# Reading a nanobody interface on a DUF2225 protein

The target is a DUF2225 domain-containing protein from Oxalobacteraceae. Its site is almost entirely helical and mixes aromatic and aliphatic side chains with polar and charged ones.

Target sequence: MNVERADKFMKILTKSLLLVVLALGGSIQAYAQDDSWGSLNSKAVAQSQQGQFTAAIATEKTALQVLQGTAAPLPLDMAAIMSNLAWLYSTQKQYTEAELFLQRALAIKEKVLGKDNKDVANTLSQLALVYRQNADSMEKRAATILASKSH

Starting nanobody: EVQLVESGGRLVRTGGSLRLSCAASGFTISSYSMGWFRQAPGKEREVVAAISSRGGTTWHADFVKGRFTISRDNAKNTVYLQMNSLKPEDTAVYYCAAIHGEAIPLFEELWSYWGQGTQVTVSS

Computed backbone of the complex, before any changes:
């Protein structure tokens, strides 16, 4: 058990962005910087495909933090993670969070790709869908309130 | 203008192999994440495999693991899907998709560029 445990810890430490204090003498900050945001993004893909949307949100948020902590984060990589987060929040009916991340992603894409770019058009369509979903949610809330008072 | 053109789809026997190609024009794939999707008759389109722009990260759906392999050749501006041990259930139109950046999209709706598809038919 000790050999398998030690090997397991070493692999976790070298490939993981788990923010856990480890007995191997590293700091949480040091181990958080050992994994790439790309590895975290791939993990979130797998989690999303398995329907583990709450876990995928946590993983992709960590990916965004790691990316933002790099010396020169590429804007389109940030926009892609923000778009992923927006759709994840949408699956959880958290439409306000979804709007926030899509608006940030849209702003980045417009600046970098130009307002006529097809990816900007696709992002606008996604944002419009989320606005509609949020409006529908508000209308249902209002209808519920009004029905409770009609008596 | 970004264009993706799939090729290599054909009729093959159960247990056979096939390689699909997706040639890109109007951009260099080196800065794009690439994916393969499929849609069987009467079914929803589903992701088969994806590869990050640098090629260091790949993902394959569980239903194709061990049988299909995504790869990229940036010098030829082409992405591939190697399909081994084909089954009748693999019969579908196969689509190539792309999005700028290293991050692999979690959802089909986030992929901005699509090819027109290539038909793969696996006979029993």
């Amino acid at each position: 058990m000790n050999v398998e445990r030690a090997d397991k810890f070493m692999k976790i430490l070298t490939k993981s962005l788990l923010l856990v204090v480890l007995a191997l003498g590293g700091s949480i900050q040091a181990y958080a910087q050992d994994d790439s945001w790309g590895s975290l993004n791939s993990k979130a893909v797998a989690q999303s495909q398995q329907g583990q949307f709450t876990a995928a949100i946590a993983t992709e948020k960590t990916a965004l933090q790691v990316l933002q902590g790099t010396a020169a984060p590429l804007p389109l990589d940030m926009a892609a993670i923000m778009s992923n987060l927006a759709w994840l929040y949408s699956t959880q009916k958290q439409y306000t969070e979804a709007e926030l991340f899509l608006q940030r992603a849209l702003a980045i894409k417009e600046k970098v790709l130009g307002k006529d770019n097809k990816d900007v058009a696709n992002t606008l369509s996604q944002l419009a869908l989320v606005y509609r979903q949020n409006a529908d949610s508000m209308e249902k809330r209002a209808a519920t309130i009004l029905a409770s008072k009609s008596h | 203008e970004v264009q993706l053109v799939e090729s290599g789809g054909r009729l093959v026997r159960t247990g056979g192999s096939l390689r699909l190609s997706c040639a890109a024009s109007g951009f260099t794939i080196s800065s794009y994440s690439m994916g393969w999707f499929r849609q069987a008759p009467g079914k929803e389109r589903e992701v088969v495999a994806a590869i990050s722009s640098r090629g260091g990260t790949t993902w394959h759906a569980d239903f194709v693991k061990g049988r299909f392999t995504i790869s990229r050749d940036n010098a030829k501006n082409t992405v591939y899907l190697q399909m081994n041990s084909l089954k009748p259930e693999d019969t579908a139109v196969y689509y190539c998709a792309a999005i700028h950046g290293e991050a692999i999209p979690l959802f089909e709706e986030l992929w901005s560029y699509w090819g027109q598809g290539t038909q793969v038919t696996v006979s029993s």

All structures here are predicted, and effects on binding are computed from their interfaces, not measured. Numbering runs sequentially along each chain, without an antibody scheme. Every swap is made in the nanobody, on the best design so far, called the reference.

## 1. Position 102

Problem: In CDR3, E102 rests against target W37 and makes a backbone hydrogen bond to D77. What does E to M at position 102 do?

Solution: The swap is predicted to be tolerated, without gain, so the reference stays. Methionine keeps both contacts and adds packing against target L74 and D77. The negative charge seems dispensable.

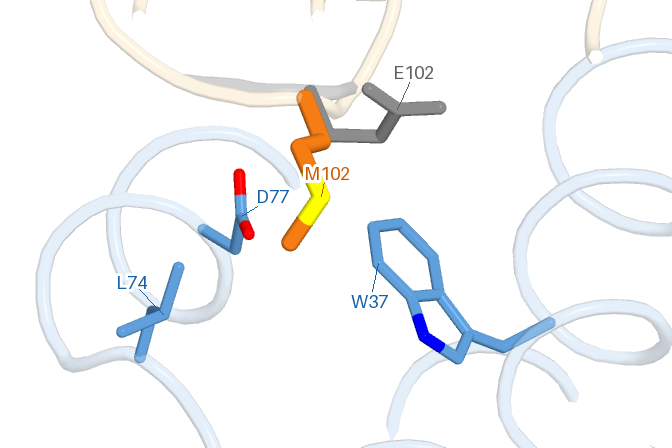
E to M at position 102 beside target W37, L74 and D77, with the old side chain gray, the new one orange and target residues blue. These views use one predicted model apiece and draw its polar contacts as dashes; only those that persist from model to model count as bonds in the text.

## 2. Positions 103 and 105

Problem: In CDR3, A103 touches target W37, while P105 grazes target V45 and N84. What follows from A to F at position 103 with P to N at position 105?

Solution: Computed binding goes down sharply, and the mutant cannot be placed reliably. Phenylalanine may be too bulky, or losing proline may loosen the loop.

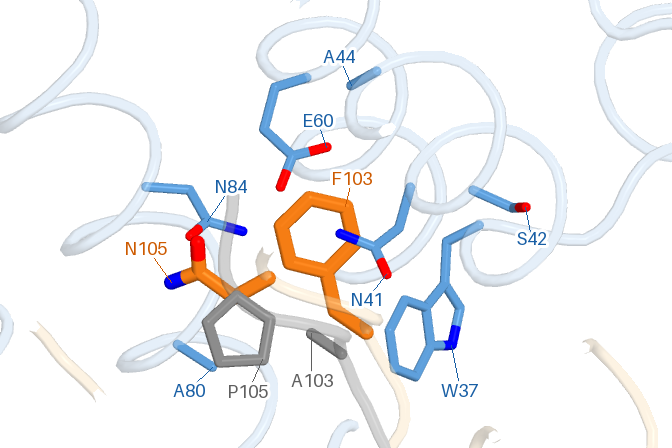
A to F at position 103 and P to N at position 105, near target W37, N41 and N84.

## 3. Positions 106 and 107

Problem: CDR3's L106 nestles among target A44, V45, S48, N84 and L88, and its neighbor F107 meets target F53, W87, L88 and T91. How do L to T at position 106 and F to W at position 107 fare?

Solution: This is a far poorer predicted binder. No dependable arrangement emerges. Threonine offers this largely hydrophobic patch less nonpolar surface, and tryptophan needs more room, so either could be responsible.

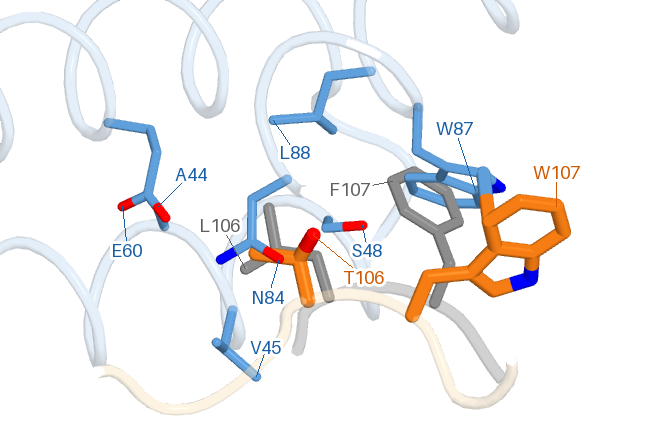
L to T at position 106 and F to W at position 107, among target V45, W87 and L88.

## 4. Positions 57 and 112

Problem: T57 in CDR2 skims target G38 and S42, while S112 in CDR3 hydrogen-bonds to target D119 and N122. What about T to N at position 57 with S to A at position 112?

Solution: Computed binding goes up, and this mutant becomes the reference. N57 settles against target G38, and A112 still touches target D119. Serine's hydrogen bonds appear expendable, though neither swap can be credited alone.

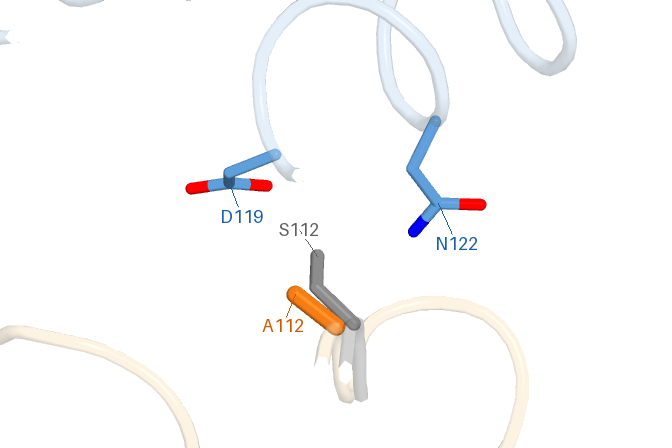
S to A at position 112, beside target D119 and N122.

## 5. Positions 99 and 113

Problem: At opposite ends of CDR3, I99 contacts target D119 and Y113 contacts target K118. Where do I to T at position 99 and Y to R at position 113 lead?

Solution: Predicted binding is about unchanged, and the reference holds. T99 has no lasting contact, R113 only brushes the target, and A112 leaves target D119. New packing of A103 against target A80 may compensate.

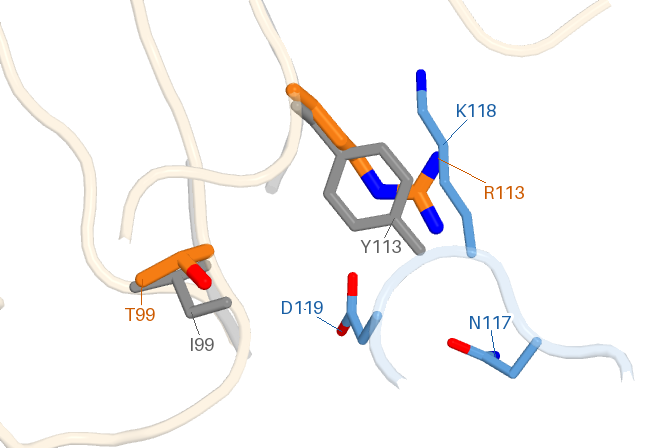
I to T at position 99 and Y to R at position 113, near target N117, K118 and D119.

## 6. Position 100

Problem: H100 in CDR3 lies against target L76. What would you expect from H to R at position 100?

Solution: The swap is predicted to strengthen binding and is carried forward. R100 reaches both L76 and L113 on the target, and A103 gains a backbone hydrogen bond to target D77. Arginine's long hydrocarbon stem probably suits the two leucines.

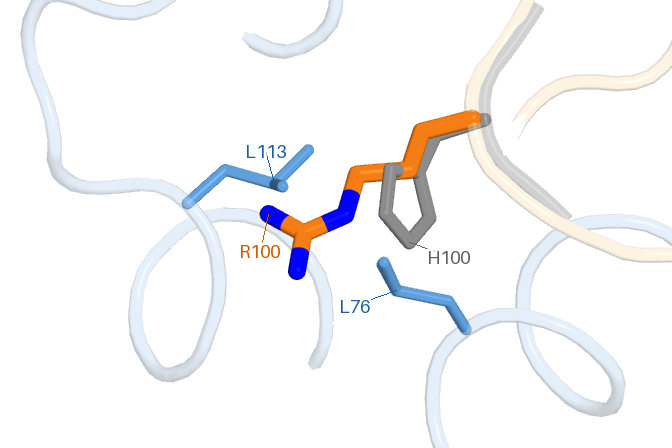
H to R at position 100, with target L76 and L113.

## 7. Position 101

Problem: G101 in CDR3 makes only glancing contact with target D77. How does the loop take G to P at position 101?

Solution: The swap is predicted to be severely damaging, leaving no trustworthy model of the complex. Glycine allows backbone angles that proline forbids, so the loop may lose a shape it needs.

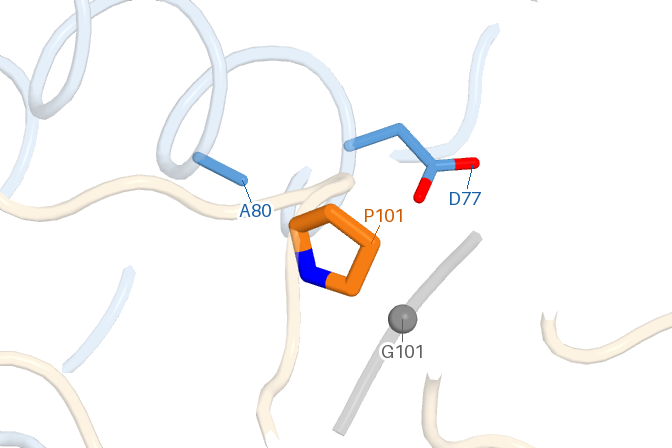
G to P at position 101, near target D77 and A80.

## 8. Positions 105 and 106

Problem: P105 lightly touches target V45 and N84, while L106 packs against both and their neighbors. What comes of P to E at position 105 with L to Y at position 106?

Solution: Computed binding falls steeply, and the nanobody's placement is uncertain. Tyrosine may overfill leucine's space, or glutamate may bring unwanted charge and flexibility.

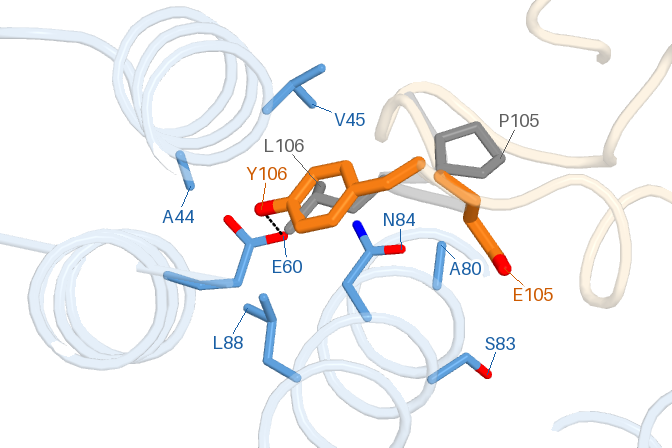
P to E at position 105 and L to Y at position 106, among target V45, E60, N84 and L88.

## 9. Positions 104 and 106

Problem: I104 in CDR3 touches target V45 and makes backbone hydrogen bonds to N41 and N84. Nanobody L106 spans from target A44 to L88. What do I to V at position 104 and L to T at position 106 produce?

Solution: The result is a much poorer predicted binder. V104 preserves isoleucine's contacts, whereas T106 gains hydrogen bonds but loses target A44 and L88. This suggests that polar bonds cannot replace leucine's packing, although the swaps are not separated.

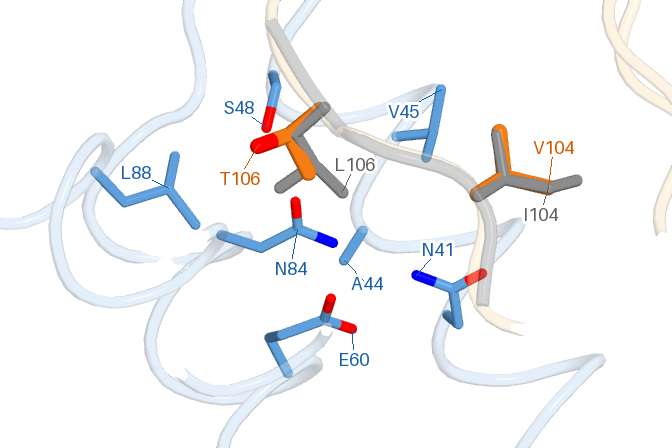
I to V at position 104 and L to T at position 106, with target N41, A44, N84 and L88.

## 10. Positions 29 and 56

Problem: Neither I29 in CDR1 nor G56 in CDR2 consistently meets the target. What happens with I to L at position 29 and G to S at position 56?

Solution: The pair is predicted to be advantageous and enters the reference. Neither new residue holds a target contact, so the contacts leave this gain unexplained.

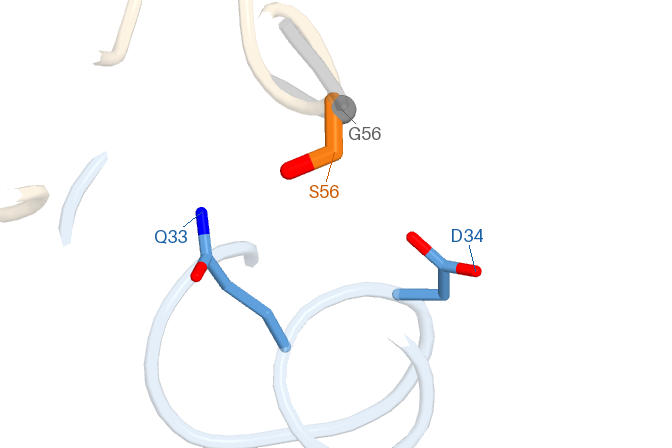
G to S at position 56, shown with target Q33 and D34.

## 11. Positions 56 and 112

Problem: S56 has no regular target partner, and A112 sits against target D119. How about S to G at position 56 with A to D at position 112?

Solution: Computed binding goes down. D112 hydrogen-bonds to target N122 but puts negative charge beside target D119. Repulsion may outweigh a new salt bridge from nanobody R100 to that aspartate, and losing S56 may contribute.

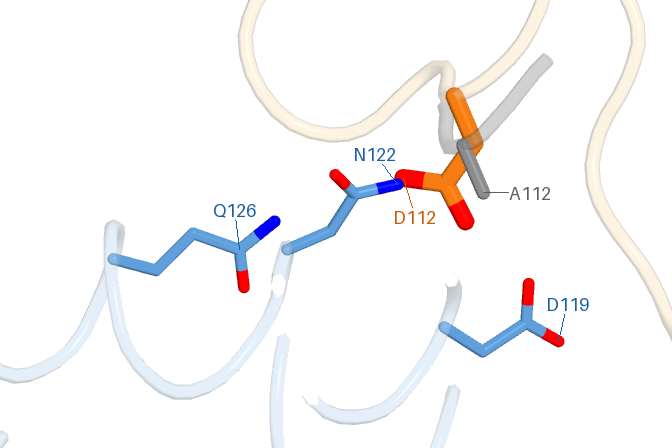
A to D at position 112, near target D119, N122 and Q126.

## 12. Positions 54 and 110

Problem: R54 in CDR2 lacks a stable contact, while L110 in CDR3 leans on target S83 and N84. What is the effect of R to S at position 54 with L to Q at position 110?

Solution: This better predicted binder becomes the reference. Q110 hydrogen-bonds to target N84 and lies against W87, while nanobody S54 remains unengaged. An amide plausibly suits this partly polar spot, though removing arginine could also matter.

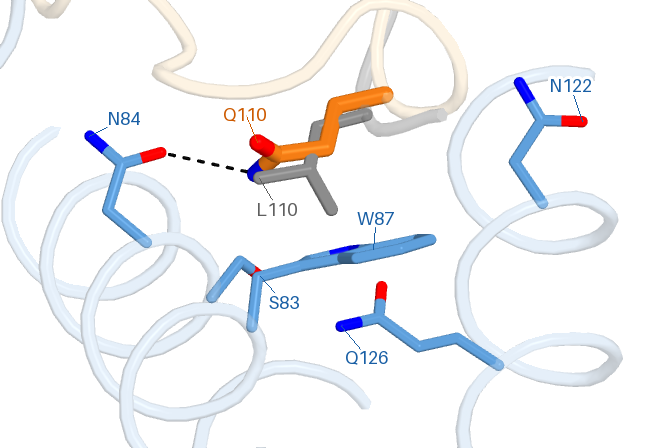
L to Q at position 110, beside target S83, N84 and W87.

## 13. Positions 109 and 112

Problem: CDR3's E109 touches target W87, and A112 meets target K118 and D119. What do E to Y at position 109 and A to R at position 112 bring?

Solution: Together they are predicted to weaken binding greatly. Y109 trades target W87 for Q126, R112 brings positive charge close to target K118, and several packing contacts vanish elsewhere. Repulsion and bulk are both plausible causes.

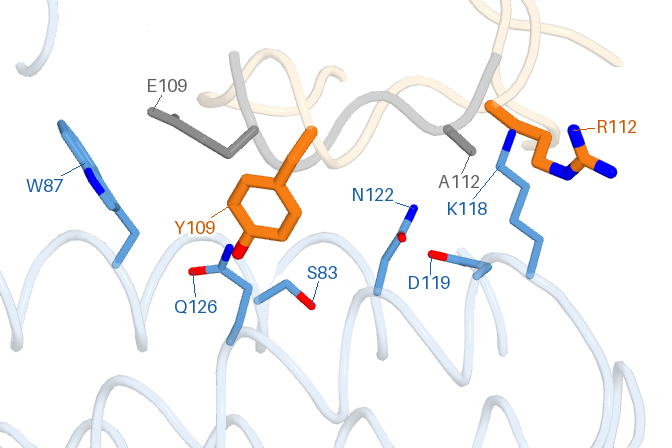
E to Y at position 109 and A to R at position 112, with target W87, K118 and Q126.

## 14. Positions 99 and 103

Problem: I99 rests on target D119, and A103 on target W37 and I81. How do I to E at position 99 and A to S at position 103 turn out?

Solution: The mutant is a poorer predicted binder. Yet E99 forms a salt bridge with target K109, and S103 hydrogen-bonds to target N41 and N84. These may not repay the lost packing and the cost of stripping water from polar groups.

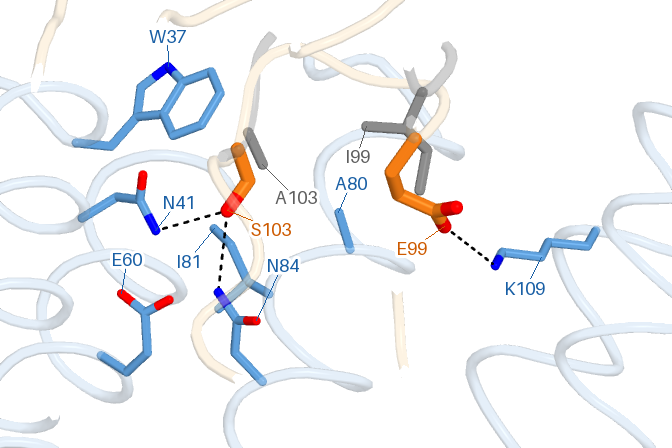
I to E at position 99 and A to S at position 103, among target W37, N41, N84 and K109.

## 15. Positions 57 and 110

Problem: N57 touches target G38 and hydrogen-bonds to the S39 backbone, while Q110 engages target N84 and W87. What results from N to R at position 57 with Q to L at position 110?

Solution: Computed binding drops, so neither swap is kept. R57 gains a salt bridge with target D35, but L110 cannot make glutamine's hydrogen bond, and W111 loses a backbone bond to target N122. The losses may outweigh the gains, with either swap potentially responsible.

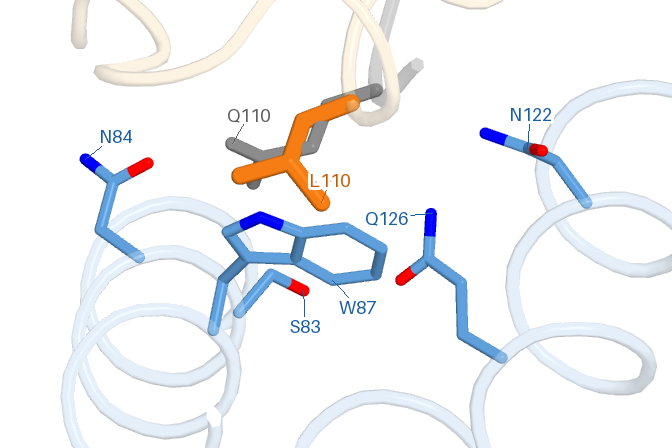
Q to L at position 110, near target S83, N84 and W87.

## What the target wants

The best design is mutant 12, a far better predicted binder than the start. It carries L29, S54, S56, N57, R100, Q110 and A112.

Final nanobody: EVQLVESGGRLVRTGGSLRLSCAASGFTLSSYSMGWFRQAPGKEREVVAAISSSGSNTWHADFVKGRFTISRDNAKNTVYLQMNSLKPEDTAVYYCAAIRGEAIPLFEEQWAYWGQGTQVTVSS

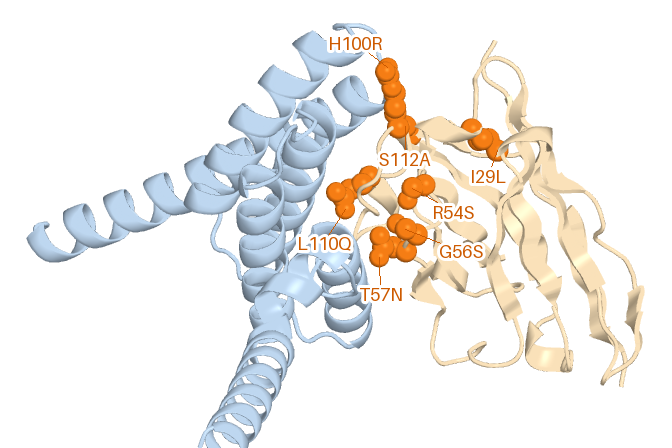
The final complex, with the target pale blue, the nanobody pale orange and side chains that differ from the start as orange spheres.

The predictions favor an interface led by CDR3. Hydrophobic L106 and F107 cover the patch around target V45, W87 and L88, while the backbones of E102, I104 and L106 bond to target D77, N41 and N84. Outside that loop, nanobody V47 and W59 pack against target Q49.

Around this core, they favor a long arginine at position 100, the only gain traced to a single swap. Paired swaps point more tentatively to amides at positions 57 and 110 and small alanines at 103 and 112. L29, S54 and S56 come along without a clear interface role.

The models argue for keeping G101 and probably P105, and against threonine or tyrosine in place of L106. They also disfavor either charge at position 112, beside target K118 and D119. Extra hydrogen bonds or salt bridges do not reliably raise predicted binding when existing packing is lost.